Substitutions in a nanobody modelled against a bacterial GGDEF domain protein

The target is a bacterial GGDEF domain-containing protein. Its site comprises a helical stretch from Val47 to Val55, the following loop with Arg57, Thr58 and Asp60, and a helical face bearing Gly80, Ile83, Val84, Met87, Asp90 and Phe91. All structures and outcomes here are model predictions, untested at the bench.

Target sequence: MAGVHFGFDNFKQLLELNIGISERLDESRSESFTLLYCDFSTVSQEVIKSSLESVLRTSDSIVNSESDYFFVLPYTDKYGAEIVKNMFRDFFARELDSYMVSYPKDGEKPRQLLEELRDTVSTTYQNDLRCLDKFIQYR

Starting nanobody: QVQLQESGGGLVQAGGSLRLSCAASGNISSIRSMGWYRQAPGKEREFVAGIARSYTYYADSVKGRFTISRDNAKNTVYLQMNSLKPEDTAVYYCAAYDQENYKEYWGQGTQVTVSS

Co-folded model of the target and the binder:
Amino acid sequence: MAGVHFGFDNFKQLLELNIGISERLDESRSESFTLLYCDFSTVSQEVIKSSLESVLRTSDSIVNSESDYFFVLPYTDKYGAEIVKNMFRDFFARELDSYMVSYPKDGEKPRQLLEELRDTVSTTYQNDLRCLDKFIQYR
Amino acid sequence: QVQLQESGGGLVQAGGSLRLSCAASGNISSIRSMGWYRQAPGKEREFVAGIARSYTYYADSVKGRFTISRDNAKNTVYLQMNSLKPEDTAVYYCAAYDQENYKEYWGQGTQVTVSS
């Protein structure tokens, strides 16, 4: 089994859990875990499933909204997350729209991490990631 | 702590075949994925073929001509290269992935030259 798939509505709680684990382990790393976004819109569900089984660790977490996939990679800096992205790229034989943010360097709370991710993906790839609005546009 | 040794490169005529080998040694218990990459002069390194557990996958430019395989008892992966073309000329690198830590290891490379 590779990775644990969570319901998309639990994404904020999943990030809160990973932040809490990082804090409890008293880490001083600027990149304690990394959130990796990948656009899988050009990949069939069967191939996606095979890639997740081949690439991810059992400790990794997966959420998705349609073809927008998000991976929470514990104990993984951006160099490690880049390796994950490249493994998906090679598995699919194509480049993927992707972006990564790391706790705590890119934000100390789920909202901050998700805002950075949405804003950057929107400006870079013309994908608004509106699925994330429910976690960000409170109030 | 992981060493990769490539072998099997050389000079071959167009249409010919070569078999590359990559033996992994050291602390390899967490290596679950291995693959081949290549870099031609003046070009960026590109993916060729990968193997993860039972799954094999290939760059479009080599599908149907190259076959990756693994002998788990020897911790060795092979790249069978058939119907070679001059554009296959490159240094071929073996890569191994420590998936517990998402770290990669590289061999030193082996030269493949396909003459017309």

Numbering is sequential along each chain, with no antibody scheme. Substitutions are always in the binder, and each mutant is compared with its parent, the best design so far.

Y55L+Y57H replaces two CDR2 tyrosines. Tyr55 packs on target Ser50 and Phe91 and hydrogen-bonds to Glu53, while Tyr57 lies against target Asp90 and Phe91. Given this pair, the binder is predicted to bind worse, so the parent stays. The pose shifts: Leu55 only grazes the target, His57 moves to target Glu46, Lys49 and Ser50, and framework Tyr37 and Phe47 leave Asp90. The rings may have helped set the binder's position.

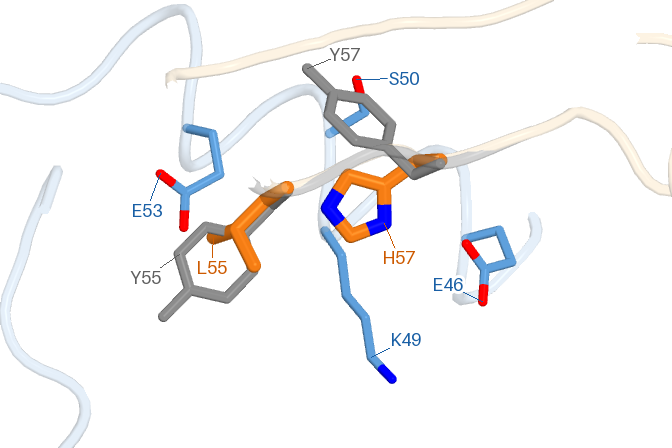
Y55L+Y57H near target Glu46, Lys49, Ser50 and Glu53, with the old binder laid onto the new pose, old side chains gray, new ones orange and target residues blue. Here and below, any dashes link polar atoms that lie close in one sampled model; the text counts only contacts that most of the models share.

S33Q+Q99S alters CDR1 Ser33, which skims target Ser54 and Met87, and CDR3 Gln99, which packs on Met87 and hydrogen-bonds to the target backbone at Ser54 and Val55. The modelled complex holds about as before, and the parent is kept. Gln33 reaches the side chain and backbone of Met87, while the short Ser99 loses its hydrogen bonds, so gain and loss may cancel.

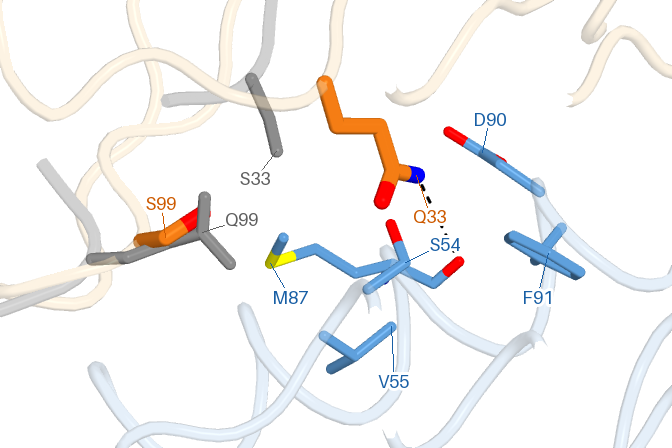
S33Q+Q99S with target Ser54, Val55 and Met87.

N101Y+E104Q changes CDR3 Asn101, which has no steady contact, and Glu104, which rests on target Ile83. Next to the parent, this mutant is predicted to bind better, and it becomes the new parent. Tyr101 also stays free, but Gln104 packs on target Met87, and binder Tyr97 now packs on target Val55 and hydrogen-bonds to its backbone. Removing a charge beside hydrophobic residues plausibly helps, though neither substitution is tried alone.

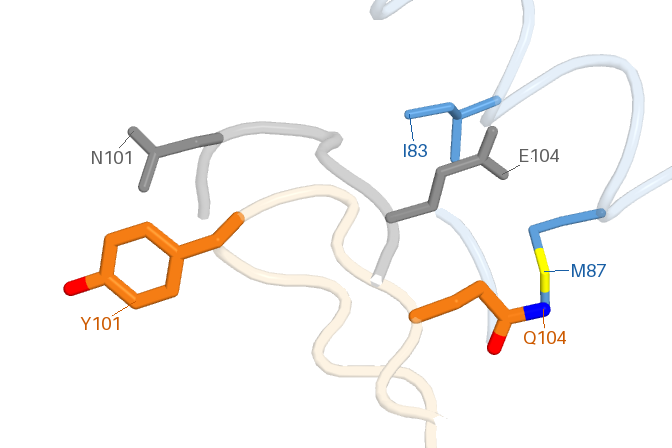
N101Y+E104Q with target Ile83 and Met87.

Y57F+Y97W removes the hydroxyl from Tyr57, over target Asp90 and Phe91, and enlarges CDR3 Tyr97, which sits on target Val55 and Met87. With these substitutions the binder is expected to bind far worse. No reliable pose emerges. An indole may be unable to reproduce the fit and backbone hydrogen bond of Tyr97.

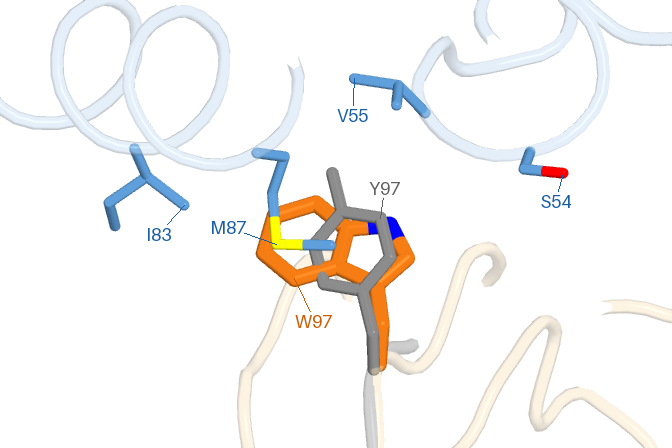
Y97W laid onto the earlier pose, beside target Val55, Ile83 and Met87.

Y57N+Y97H puts smaller polar residues at the same positions, facing target Asp90 and Phe91, and Val55 and Met87, respectively. The predicted complex weakens sharply, and its geometry is uncertain. Histidine is probably too short to reach the target backbone as Tyr97 does.

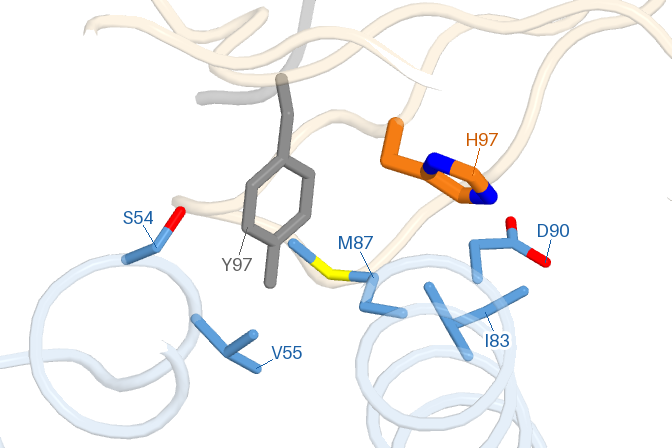
Y97H with target Val55, Ile83 and Met87.

Y55G+Y57E acts on Tyr55, now packed on target Val47, Ser50 and Phe91, and its neighbour Tyr57 over Asp90. Compared with the parent, predicted binding is much poorer, with no dependable pose. Glycine gives up the ring's packing, and glutamate may be repelled by target Asp90.

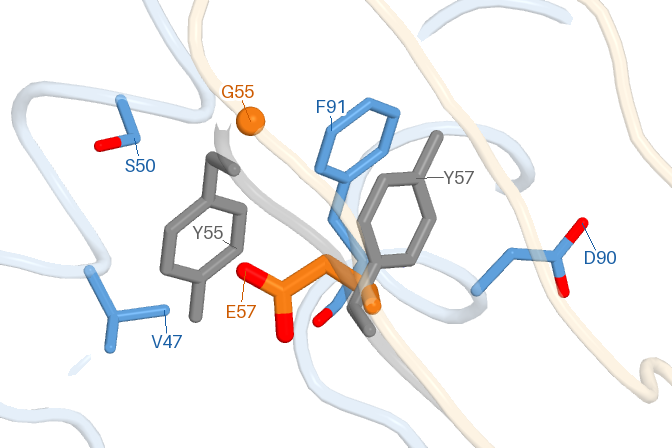
Y55G+Y57E with target Val47, Ser50, Asp90 and Phe91.

Y58H+Y97P pairs CDR2 Tyr58, which just brushes target Ala93, with Tyr97 on target Val55 and Met87. This binder is expected to bind far worse, and it cannot be placed with confidence. Proline has neither ring hydroxyl nor reach, and could also distort the base of CDR3.

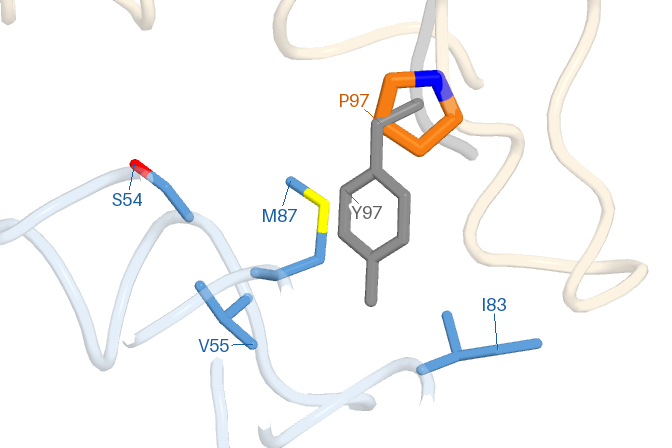
Y97P laid onto the earlier pose, near target Val55 and Met87.

Y97L+Y102F takes the hydroxyls from Tyr97, bonded to the target's Val55 backbone, and CDR3 Tyr102, which hydrogen-bonds to target Arg57 and Asp60 and packs on Arg57, Thr76, Gly80 and Val84. Owing to this pair, the computed complex weakens greatly. In a different pose, Leu97 only grazes target Tyr79 and Ile83, and Phe102 retains just the Arg57 packing. Hydrophobic bulk alone seems insufficient to anchor this loop.

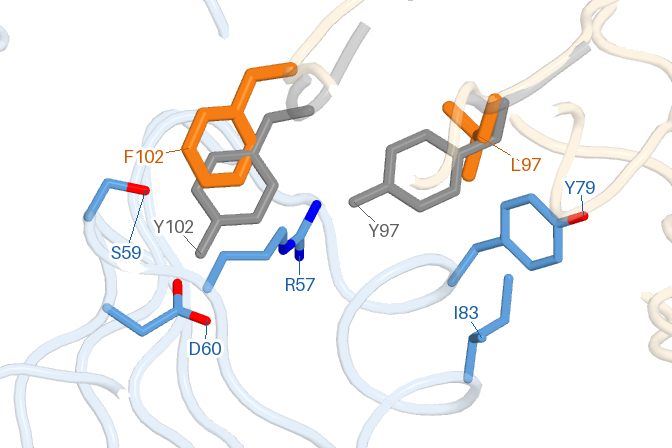
Y97L+Y102F near target Arg57, Asp60, Tyr79 and Ile83, with the old binder laid onto the new pose.

Y57N+Y102H changes Tyr57, on target Asp90 and Phe91, and Tyr102, between target Asp60 and Val84. Beside the parent, the mutant is predicted to bind worse. Asn57 finds the backbone of Asp90 and Phe91, and His102 keeps the Asp60 hydrogen bond but leaves Thr76 and Gly80, suggesting a partial stand-in for tyrosine. Since this pair does less harm than Y57N+Y97H, His97 was probably the larger problem there.

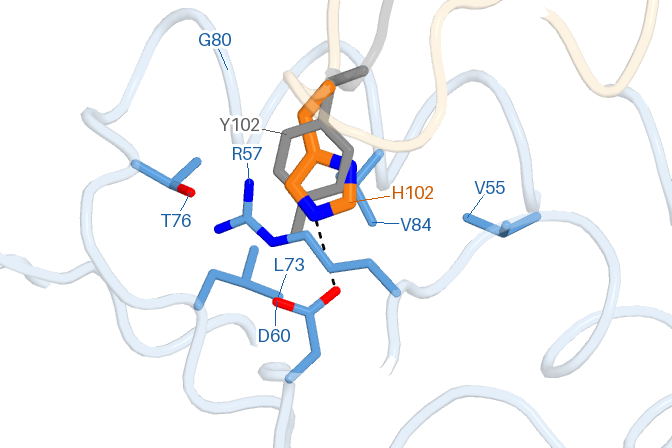
Y102H with target Arg57, Asp60, Thr76, Gly80 and Val84.

Y55M+Y102D replaces Tyr55, on target Val47, Ser50 and Phe91, and Tyr102, bonded to target Arg57 and Asp60. So altered, the binder is expected to bind much worse, and no pose is convincing. Aspartate would bring negative charge toward Asp60 while abandoning the ring's packing.

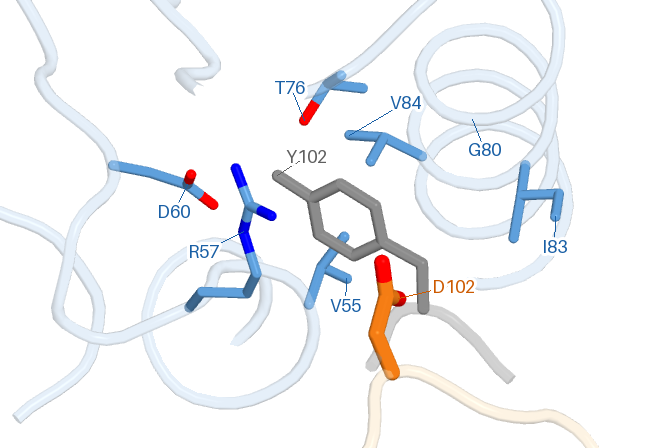
Y102D laid onto the earlier pose, near target Arg57, Asp60 and Val84.

S33L+R53G changes Ser33, still skimming target Ser54 and Met87, and CDR2 Arg53, which has no steady partner. The modelled complex strengthens, and both substitutions are carried forward. Leu33 packs on target Met87 and Phe91, Gly53 makes no lasting contact, and binder Arg32 gains a salt bridge to target Glu53. Leucine suits that hydrophobic patch, although the glycine may contribute by letting the loops settle.

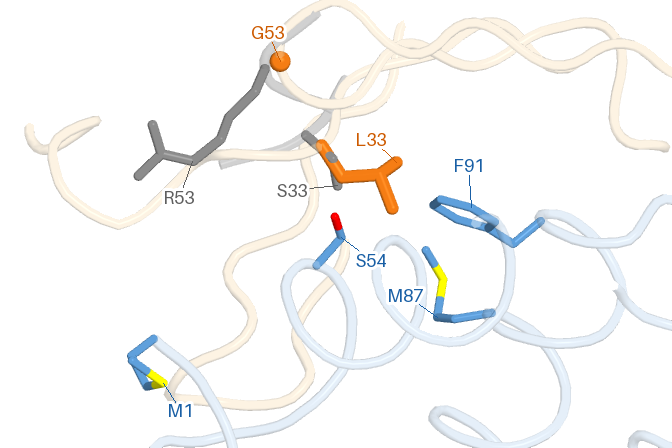
S33L+R53G with target Ser54, Met87 and Phe91.

Y55Q+Y57K puts flexible polar chains in place of Tyr55, on target Val47 and Phe91, and Tyr57, on Asp90 and Phe91. Against the new parent, predicted binding is far worse. Gln55 touches target Ser50, Lys57 lies on Val47, and the Arg32 salt bridge disappears. Both positions have left Phe91, which may explain the loss.

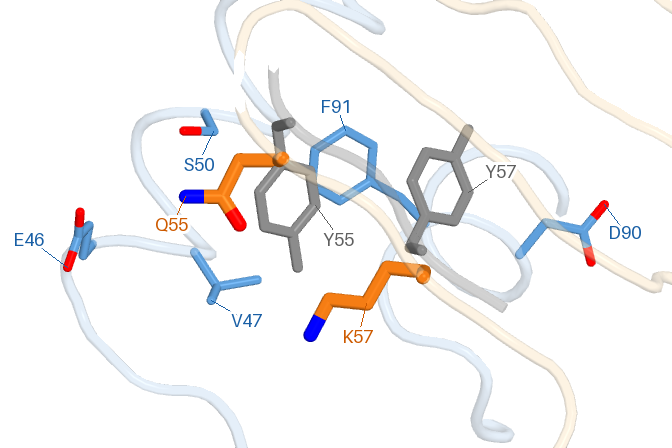
Y55Q+Y57K with target Val47, Ser50, Asp90 and Phe91.

Y57E+Y102E introduces glutamates where Tyr57 meets target Asp90 and Tyr102 meets target Asp60. With them, the binder is predicted to bind far worse, and its placement is unresolved. Each carboxylate would face a target aspartate, so repulsion is a reasonable guess.

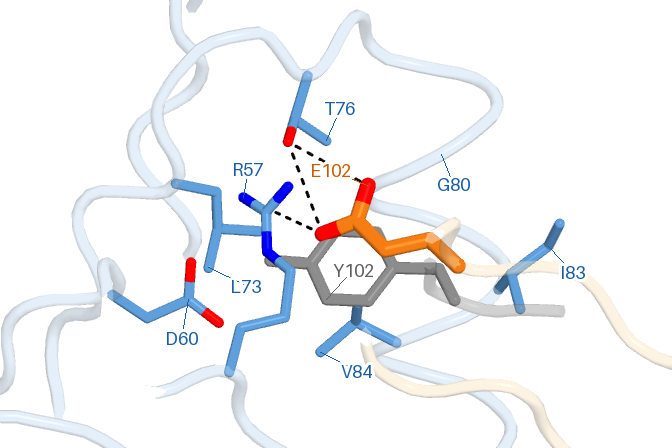
Y102E with target Arg57, Asp60 and Val84.

I28L+Y57S changes CDR1 Ile28, without steady contacts, and Tyr57, on target Asp90 and Phe91. With this pair the predicted complex grows stronger, and it becomes the parent. Leu28 stays uninvolved, while Ser57 and binder Tyr55 hydrogen-bond to the Phe91 backbone and framework Phe47 reaches target Ala93. A small side chain perhaps allows a closer approach, though Leu28 may help indirectly. The ring at binder position 57 is thus dispensable here, and earlier losses may reflect the replacement chosen or its companion substitution.

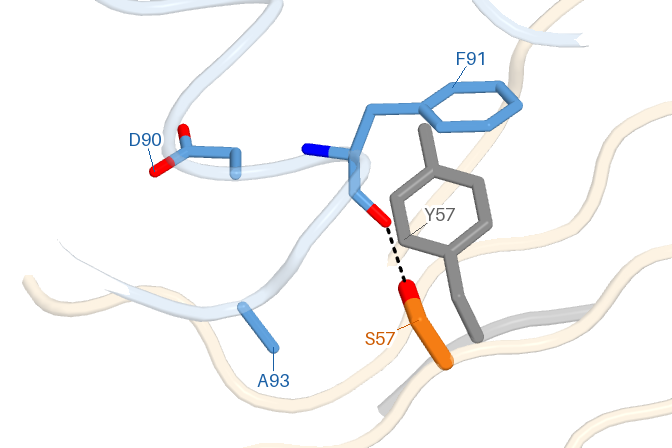
Y57S with target Asp90, Phe91 and Ala93.

R32F+Y97N alters CDR1 Arg32, which in this parent packs on and hydrogen-bonds to target Ser54, and Tyr97 on target Val55 and Met87. Relative to the parent, computed binding is much weaker. Phe32 and Asn97 still touch Ser54 and Met87 respectively, but both hydrogen bonds and the packing of position 97 on Val55 are gone, which probably accounts for the drop.

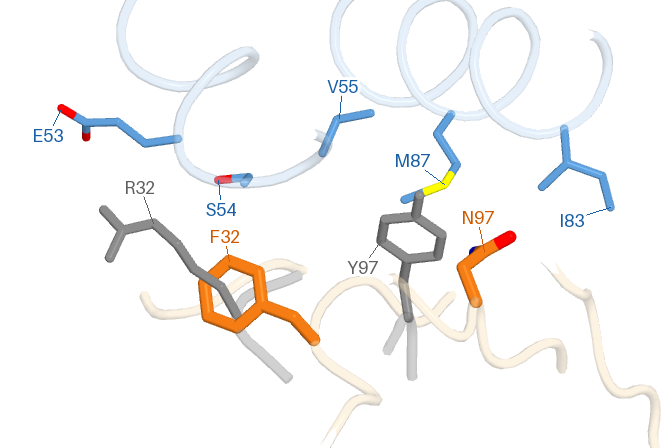
R32F+Y97N with target Ser54, Val55 and Met87.

Y97M+E100W replaces Tyr97, on target Val55 and Met87, and CDR3 Glu100, which packs on target Arg57 and Thr58 and hydrogen-bonds to the latter's side chain and backbone. This binder is expected to bind far worse. Met97 keeps only Met87, and Trp100 only a hydrogen bond from its own backbone to Arg57. Neither side chain seems able to supply the polar contacts it displaces.

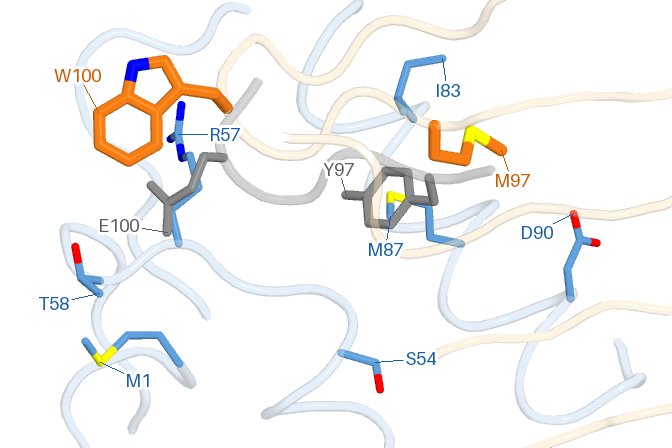
Y97M+E100W with target Arg57, Thr58 and Met87.

The best design overall is I28L+S33L+R53G+Y57S+N101Y+E104Q, with a confidently modelled interface and predicted binding far better than at the start.

Final nanobody: QVQLQESGGGLVQAGGSLRLSCAASGNLSSIRLMGWYRQAPGKEREFVAGIAGSYTSYADSVKGRFTISRDNAKNTVYLQMNSLKPEDTAVYYCAAYDQEYYKQYWGQGTQVTVSS

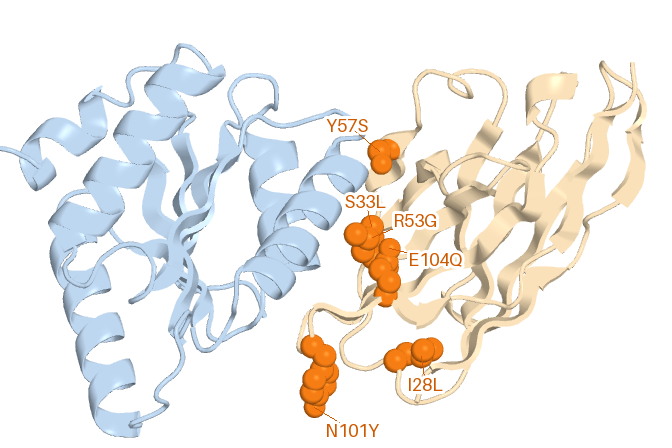
The whole final complex, target pale blue and binder pale orange, with side chains that differ from the start as orange spheres.

The predictions favor a binder that covers the target's hydrophobic residues while hydrogen-bonding to the polar groups beside them. In CDR3, that means Tyr97 across target Val55 and Met87, Tyr102 reaching target Arg57 and Asp60, Glu100 at target Thr58, and neutral Gln104 on Met87. Around target Phe91, they favor hydrophobic Leu33, aromatic Tyr55 and small, polar Ser57, with framework Tyr37 and Phe47 on target Asp90 and binder Arg32 bonded to target Ser54. They argue against acidic residues at binder positions 57 and 102, and against replacing Tyr55, Tyr97 or Tyr102. Every mutant lacking one of those tyrosines is predicted to bind worse, though each also carries a second substitution.